# Side-chain swaps in a nanobody against UPF0235 protein E3J72_14100

Target, UPF0235 protein E3J72_14100 from a Planctomycetota bacterium: MLEIRDSGRGIIIPVRATPGARRNAVLGLHGGRLKISVCAAPEGGKANKAVAGVLAKALRVRRSQVKLVTGETNRNKTFRVTGLTRDEIEARLNSL

Starting nanobody, numbered sequentially along the chain: EVQLVESGGGLVQAGGSLRLSCVASGITLSGKFMAWYRQPPGNERDWVATITRAETYYADSVKGRFTVSRDNAKNTLYLQMNSLEPEDTATYYCWDFAHSIWGQGTLVTVSS

Modelled complex:
């Protein structure tokens, strides 16, 4: 089960990132985390920007509404999303 | 209540083919984010393939050999497995993102 939570300042989405992949995509779940692949290399923060971009596109929100909160150098990351409710996030991810 | 039931597993020789089915009840599969996972004996469950409304994605280990599809009229998700190898031996599960539901699985054994 995807472990989304409301932080009071936005919705926290746990992510498992797979950098260096062949496609930028939401793939499913990995241990309660949203599994996201990105083409960007794992180093230099490029993967983090790409993951945030994939998440923003999947949720149909502006890039500015998605912020990395934890896991800058870890494949296990959390992102805060503003401007949507928990139910809206679940509905949009379900419709991919 | 939403339920997923996998079938089509069995014993097959290396190089052979199988088609797995996942029949859903309590939910319509059309346009849904669905996936196949597998659990090799004594190992963790691994991602195999994903189907969204518009796209399909595959793990590198199965790309070119496995195809995920769905039949909306039968409310069924399929996994076509070709060129099977012993390393593909596992219990295969379909998975529904929206409800975080797994089926009971179907065992595939690939003999050399």
């Amino acid at each position: 089960m995807l472990e989304i939570r409301d932080s009071g300042r936005g919705i926290i989405i746990p992510v498992r990132a797979t950098p260096g992949a062949r496609r930028n995509a939401v793939l499913g779940l990995h241990g309660g985390r949203l599994k996201i692949s990105v083409c960007a290399a794992p180093e230099g923060g490029k993967a983090n920007k790409a993951v945030a971009g994939v998440l923003a596109k999947a949720l149909r929100v502006r890039r500015s509404q998605v912020k990395l909160v934890t896991g800058e150098t870890n494949r296990n990351k959390t992102f805060r999303v503003t401007g949507l409710t928990r139910d809206e996030i679940e509905a949009r991810l379900n419709s991919l | 209540e939403v339920q997923l039931v996998e079938s089509g597993g069995g014993l097959v020789q290396a190089g052979g083919s199988l088609r797995l089915s996942c029949v859903a009840s309590g939910i319509t599969l059309s346009g849904k984010f669905m996936a196949w996972y597998r659990q090799p004996p004594g190992n963790e469950r691994d991602w195999v393939a994903t189907i969204t409304r518009a796209e399909t994605y595959y793990a590198d280990s199965v790309k070119g050999r496995f195809t995920v599809s769905r039949d909306n009229a039968k409310n069924t998700l399929y996994l076509q497995m070709n060129s099977l190898e012993p390393e593909d031996t596992a219990t295969y599960y379909c998975w529904d993102f929206a409800h975080s539901i797994w089926g009971q699985g179907t065992l595939v054994t690939v003999s050399s």

Every structure and outcome here is a computer prediction, and none is a laboratory measurement.

## F to L at position 33

Is F to L at position 33 predicted to improve on the parent, the best design so far? No, it is a step backward. Neither the starting design nor this CDR1 variant settles reliably on the target, so contacts cannot explain the difference.

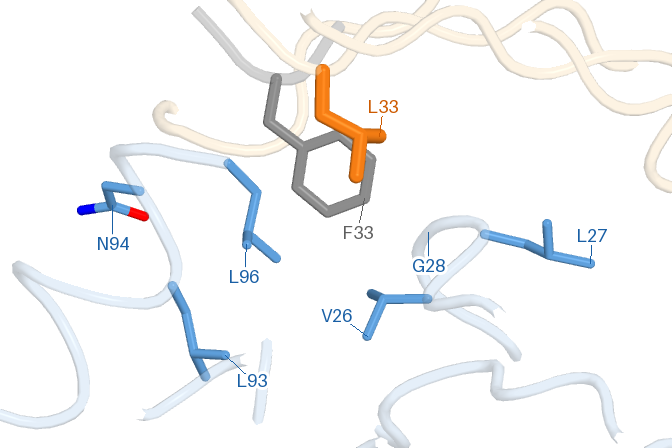
F to L at position 33 near target V26, L27, G28 and N94, with the old side chain gray, the new one orange and target residues blue. Dashes in these pictures mark polar contacts in a single prediction; the description keeps to bonds found in a majority of the models.

## L to F at position 29

Does L to F at position 29 outperform the parent in modelled binding? Yes, and it becomes the new parent. The nanobody now takes up a defined position, although its F29 makes no consistent contact with the target. The larger ring may help indirectly, by shaping CDR1.

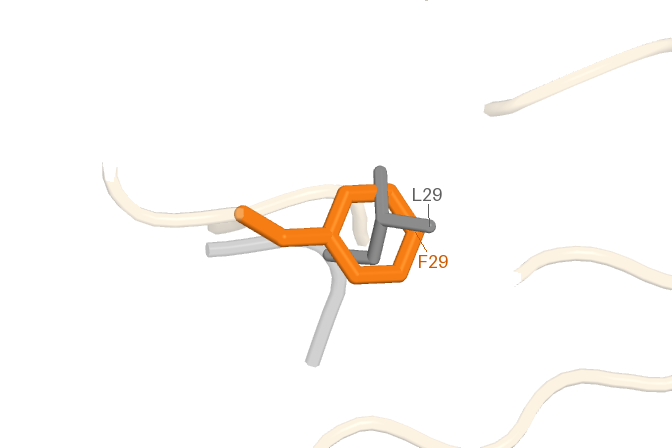
L to F at position 29, with the old binder overlaid on the new pose and no target residue close enough to draw.

## F to L at position 33, F to S at 97, S to T at 100

What should these three swaps do to predicted binding? Probably weaken it greatly. In the parent, binder F33 lies against target V26, L27, G28, N94 and L96. In CDR3, F97 meets target L2, E90, L93 and N94, and S100 touches target M1. The variant has no dependable placement. Removing two rings from largely nonpolar patches is a plausible cause, but the swaps cannot be judged separately.

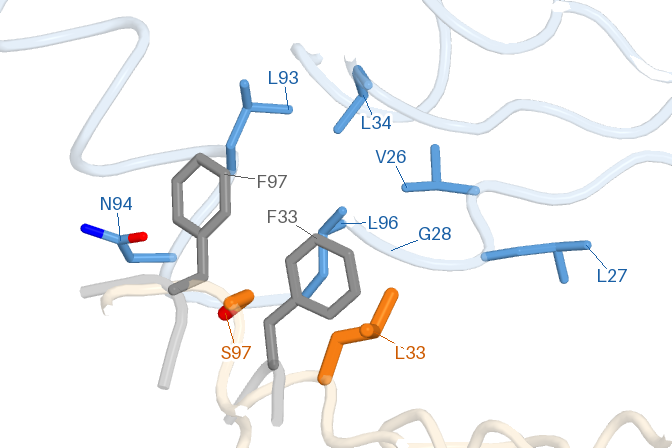
F to L at 33 and F to S at 97, with target V26, L27, L93, N94 and L96.

## K to P at position 32, F to Y at 97

Is this variant modelled as a tighter or a looser binder than the parent? Tighter, and both swaps carry forward. Binder K32 touches target N94 and S95, whereas P32 touches only S95. Y97 keeps the old ring's contacts and adds a hydrogen bond to target E90, while binder A98 loses its contact with N94. This comparison alone cannot say which swap helps.

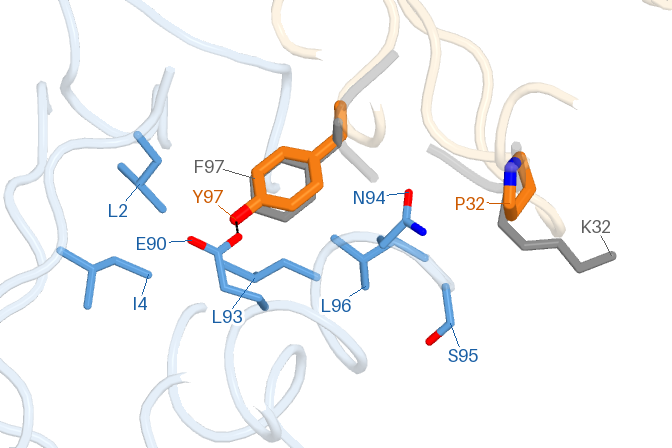
K to P at 32 and F to Y at 97, with target L2, E90, L93, N94 and S95.

## T to S at position 28, S to N at 30

Is this pair of swaps predicted to be an improvement? No, it is a large step backward, and the model can no longer place the nanobody reliably. Neither CDR1 residue touches the target consistently in the parent, so no lost contact accounts for the result.

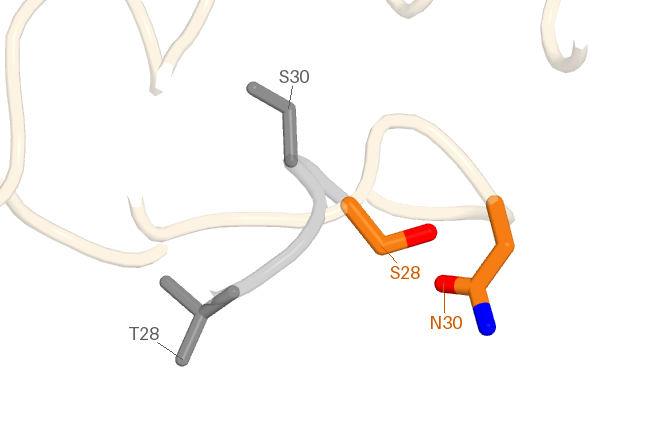
T to S at 28 and S to N at 30, overlaid on the parent's pose, with no target residue close enough to draw.

## Y to F at position 97

Does Y to F at position 97 outperform the parent in predicted binding? Yes, and it becomes the parent. The ring still rests on target L2, E90, L93 and N94, but the hydrogen bond to E90 is gone. That bond may not repay the cost of taking two polar groups out of water in this setting. With F97 restored, K to P at position 32 stands alone as a gain over the earlier parent, perhaps because proline stiffens CDR1.

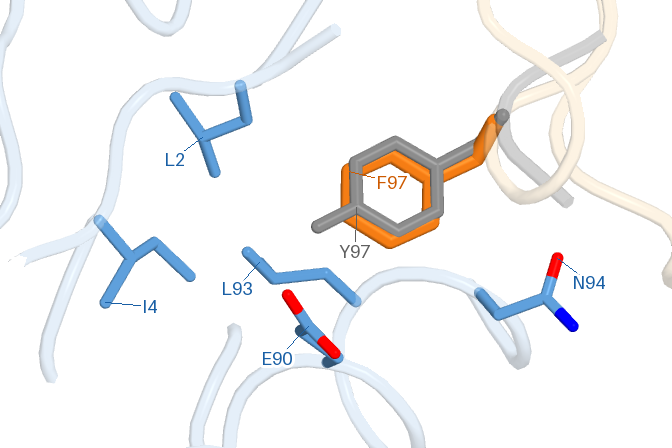
Y to F at position 97, with target L2, E90, L93 and N94.

## S to N at position 30

What is S to N at position 30 expected to do to binding by itself? Probably weaken it sharply. In the current parent, binder S30 hydrogen-bonds to target N94 through both backbone and side chain. With N30, no reliable complex forms in the model. Both variants carrying N30 fare badly, which suggests that this spot in the loop suits the smaller serine.

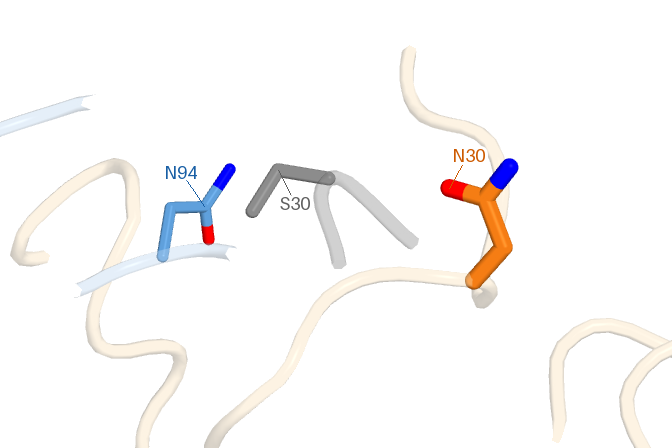
S to N at position 30, overlaid on the parent's pose beside target N94.

## F to Y at position 97, H to K at 99

Is this variant predicted to bind more tightly or more loosely? Much more loosely. Binder Y97 hydrogen-bonds to target E90 and stays against L93 and N94, but loses L2. Position 99 has no lasting target contact as either histidine or lysine. The ring may sit less well, though the lysine's share of the loss is unknown.

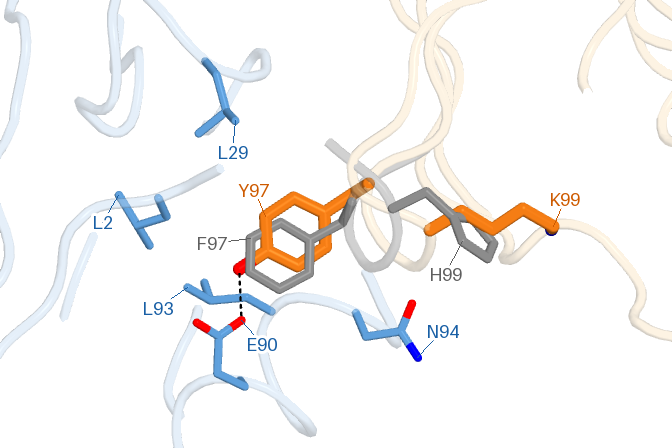
F to Y at 97 and H to K at 99, with target L2, L29, E90, L93 and N94.

## P to F at position 32

Is P to F at position 32 a predicted improvement? No, it is a major setback. Binder P32 rests against target S95, while F32 only grazes N94 and L96. Binder F97 also loses contact with target E90. Proline now outranks both lysine and phenylalanine, so a compact, rigid residue seems to suit this position.

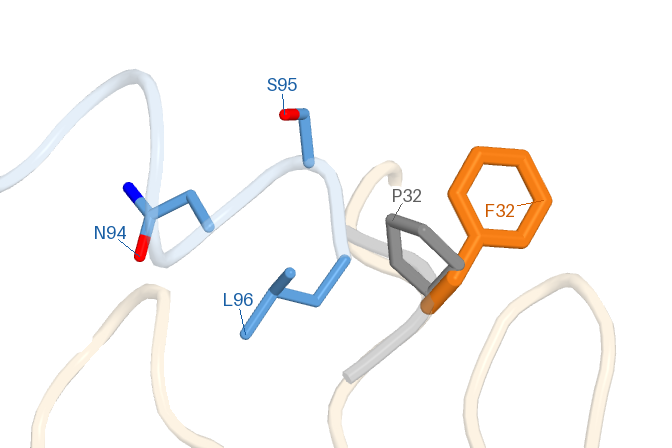
P to F at position 32, with target N94, S95 and L96.

## Y to N at position 57

Does Y to N at position 57 outperform the parent in the model? No, it underperforms by a wide margin. In CDR2, Y57 spans target R23, A25 and L27, whereas N57 reaches only L27. The backbone of binder T56 gains a hydrogen bond to R23, but F97 loses target E90. In this parent, the new bond apparently cannot make up for the lost contacts.

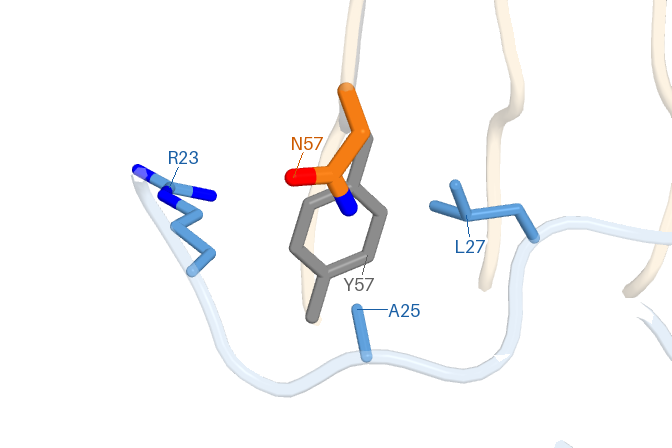
Y to N at position 57, with target R23, A25 and L27.

## R to S at position 53, S to A at 100

What should these two swaps do to predicted binding? Probably weaken it severely. In the parent, R53 of CDR2 hydrogen-bonds to the backbone of target S95, and its own backbone pairs with that of target L96. Binder S100 touches target M1. The variant finds no settled position. Serine may be too short to replace the arginine, but either swap could be responsible.

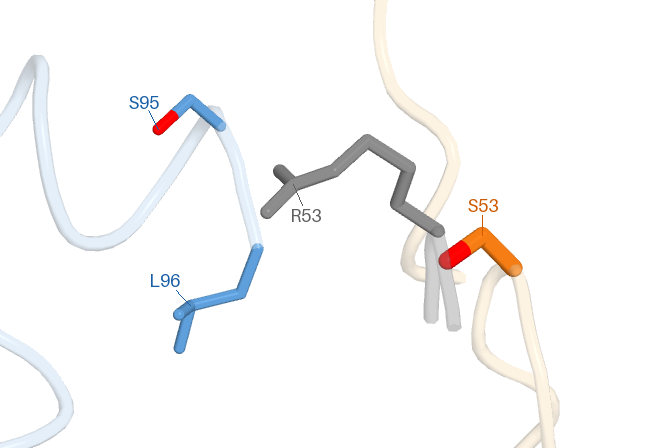
R to S at position 53, with target S95 and L96.

## A to G at position 98

Does A to G at position 98 give a tighter or a looser predicted binder? Neither: it roughly matches the parent, which is retained. Both residues only brush target N94, so the methyl group seems to contribute little.

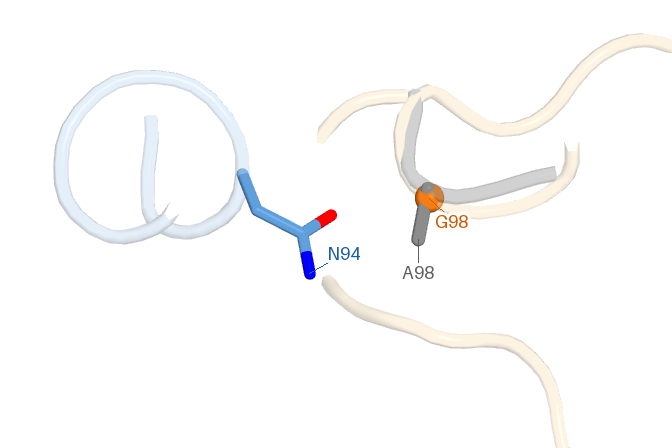
A to G at position 98, with target N94.

## Y to D at position 57

Is Y to D at position 57 predicted to be an improvement? No, it is far worse. The tyrosine's contacts with target R23, A25 and L27 give way to an uncertain placement. Aspartate might seem a good partner for R23, but it is short and charged, and probably a poor cover for nonpolar A25 and L27.

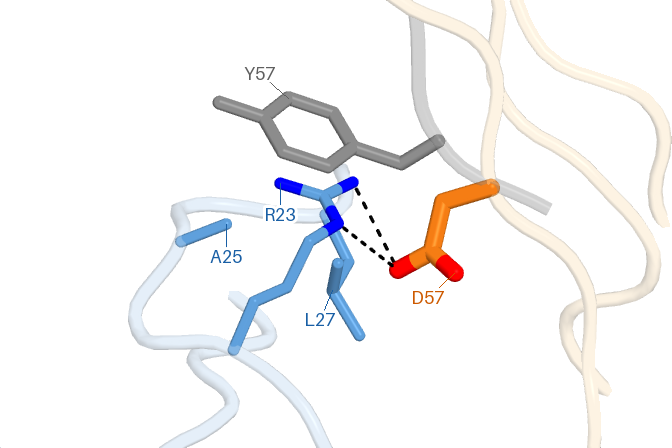
Y to D at position 57, with target R23, A25 and L27.

## Y to T at position 57

Does Y to T at position 57 outperform the parent in computed binding? No, it falls far short, again without a dependable placement. Threonine is uncharged, so charge alone cannot explain the losses here. All three replacements are smaller than tyrosine, suggesting that this parent relies on the ring's reach across target R23, A25 and L27.

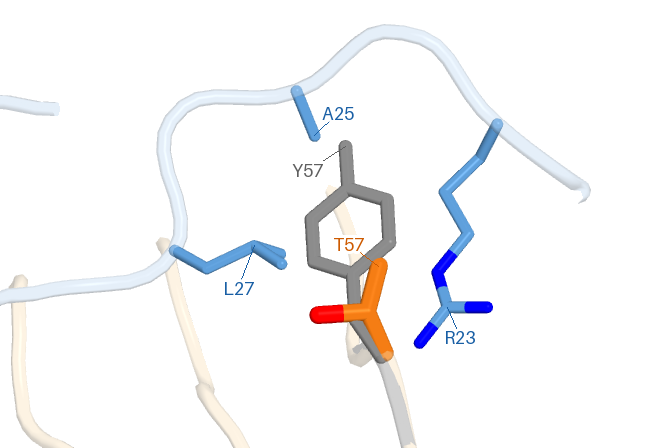
Y to T at position 57, overlaid on the parent's pose beside target R23, A25 and L27.

## W to M at position 95, S to I at 100

What are these swaps expected to do to binding? Probably weaken it a great deal. In the parent, binder W95 lies on target G28 and L29, and S100 meets target M1. The variant cannot be placed with confidence. Flexible methionine may be a poor substitute for a flat ring against glycine, although the bulkier I100 could also be at fault.

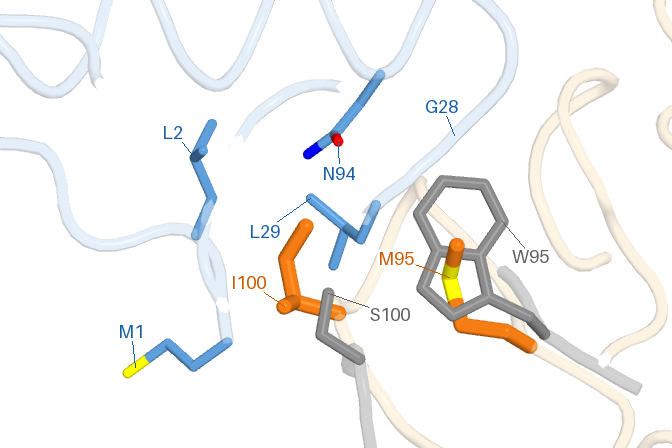
W to M at 95 and S to I at 100, with target M1, G28 and L29.

## R to E at position 53

Does R to E at position 53 make a tighter or a looser binder in the model? A far looser one, with no settled position. The arginine's side chain can donate a hydrogen bond to the backbone of target S95, which neither glutamate nor a short serine is likely to reproduce. Here a swap at position 53 is enough by itself to cause the loss.

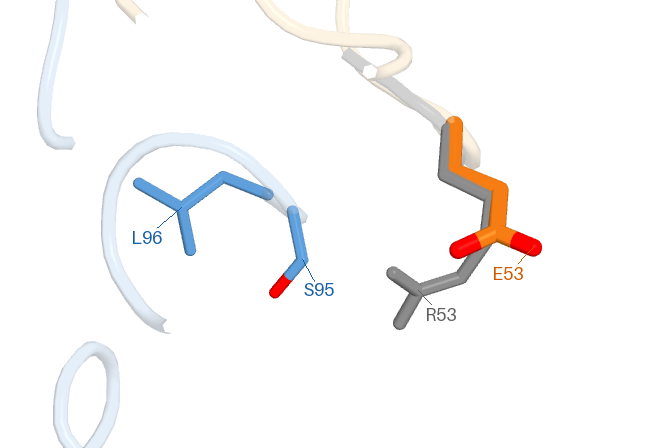
R to E at position 53, overlaid on the parent's pose beside target S95 and L96.

## Y to N at position 57, F to Y at 97, A to G at 98

Is this combination predicted to improve on the parent? Yes, and all three swaps are kept. Binder N57 touches only target L27, giving up the tyrosine's contacts with R23 and A25. Y97 keeps target L2, E90, L93 and N94 and hydrogen-bonds to E90, while G98 still just skims N94. Elsewhere, binder W47 gains a hydrogen bond to the backbone of target L27, R53 settles against target L96, and the T56 backbone bonds to target R23.

Compared singly, N57 is far worse than tyrosine, Y97 is worse than phenylalanine, and G98 is neutral. Together they may let the nanobody seat itself a little differently, but no one swap can take the credit.

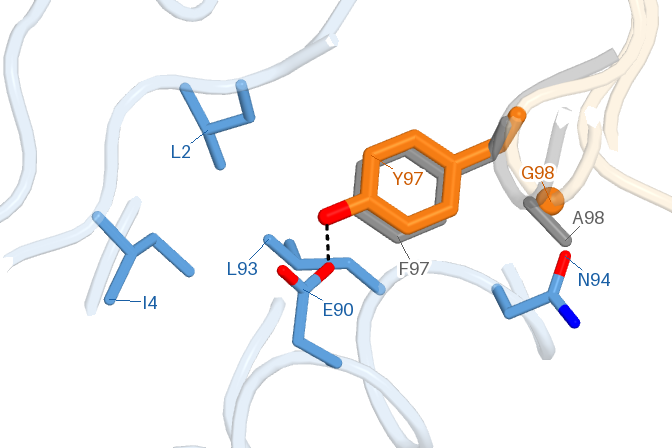
F to Y at 97 and A to G at 98, with target L2, E90, L93 and N94.

## The final design

That variant is the best overall, with a confidently modelled interface and far better predicted binding than the start. It carries F29, P32, N57, Y97 and G98 as its changes.

Final nanobody: EVQLVESGGGLVQAGGSLRLSCVASGITFSGPFMAWYRQPPGNERDWVATITRAETNYADSVKGRFTVSRDNAKNTLYLQMNSLEPEDTATYYCWDYGHSIWGQGTLVTVSS

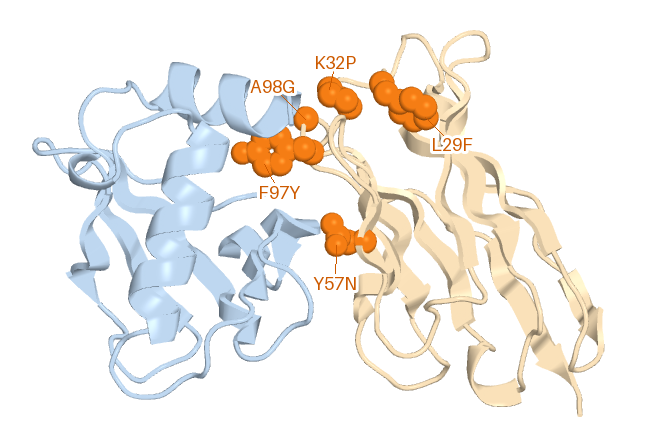
The whole final complex, with the target pale blue, the binder pale orange and side chains that differ from the start as orange spheres.

## What this target wants from a binder

The predictions favor aromatic cover for the target's strand from V26 to L29, supplied by binder F33, W47 and W95. Binder Y37, W47 and T50 add hydrogen bonds to that strand's backbone. A ring at binder position 97 covers target L2, E90, L93 and N94.

Near the target's C-terminus, the models favor a small hydrogen-bonding serine at binder position 30 for N94, a rigid proline at 32 against S95, and a long arginine at 53 for the backbone of S95. That arginine is preferred even though it lies near the like-charged target R60 in the final model. Binder E55 forms a salt bridge with target R23, and F29 appears to help without touching the target.

The predictions argue against asparagine at binder position 30, phenylalanine at 32, glutamate at 53, and removing the rings at 33, 95 or 97, though the evidence at 95 and 97 comes only from combined swaps. Positions 57 and 97 depend on context: Y57 with F97 beats every single replacement tried at either, yet N57 with Y97 and G98 is predicted to do better still.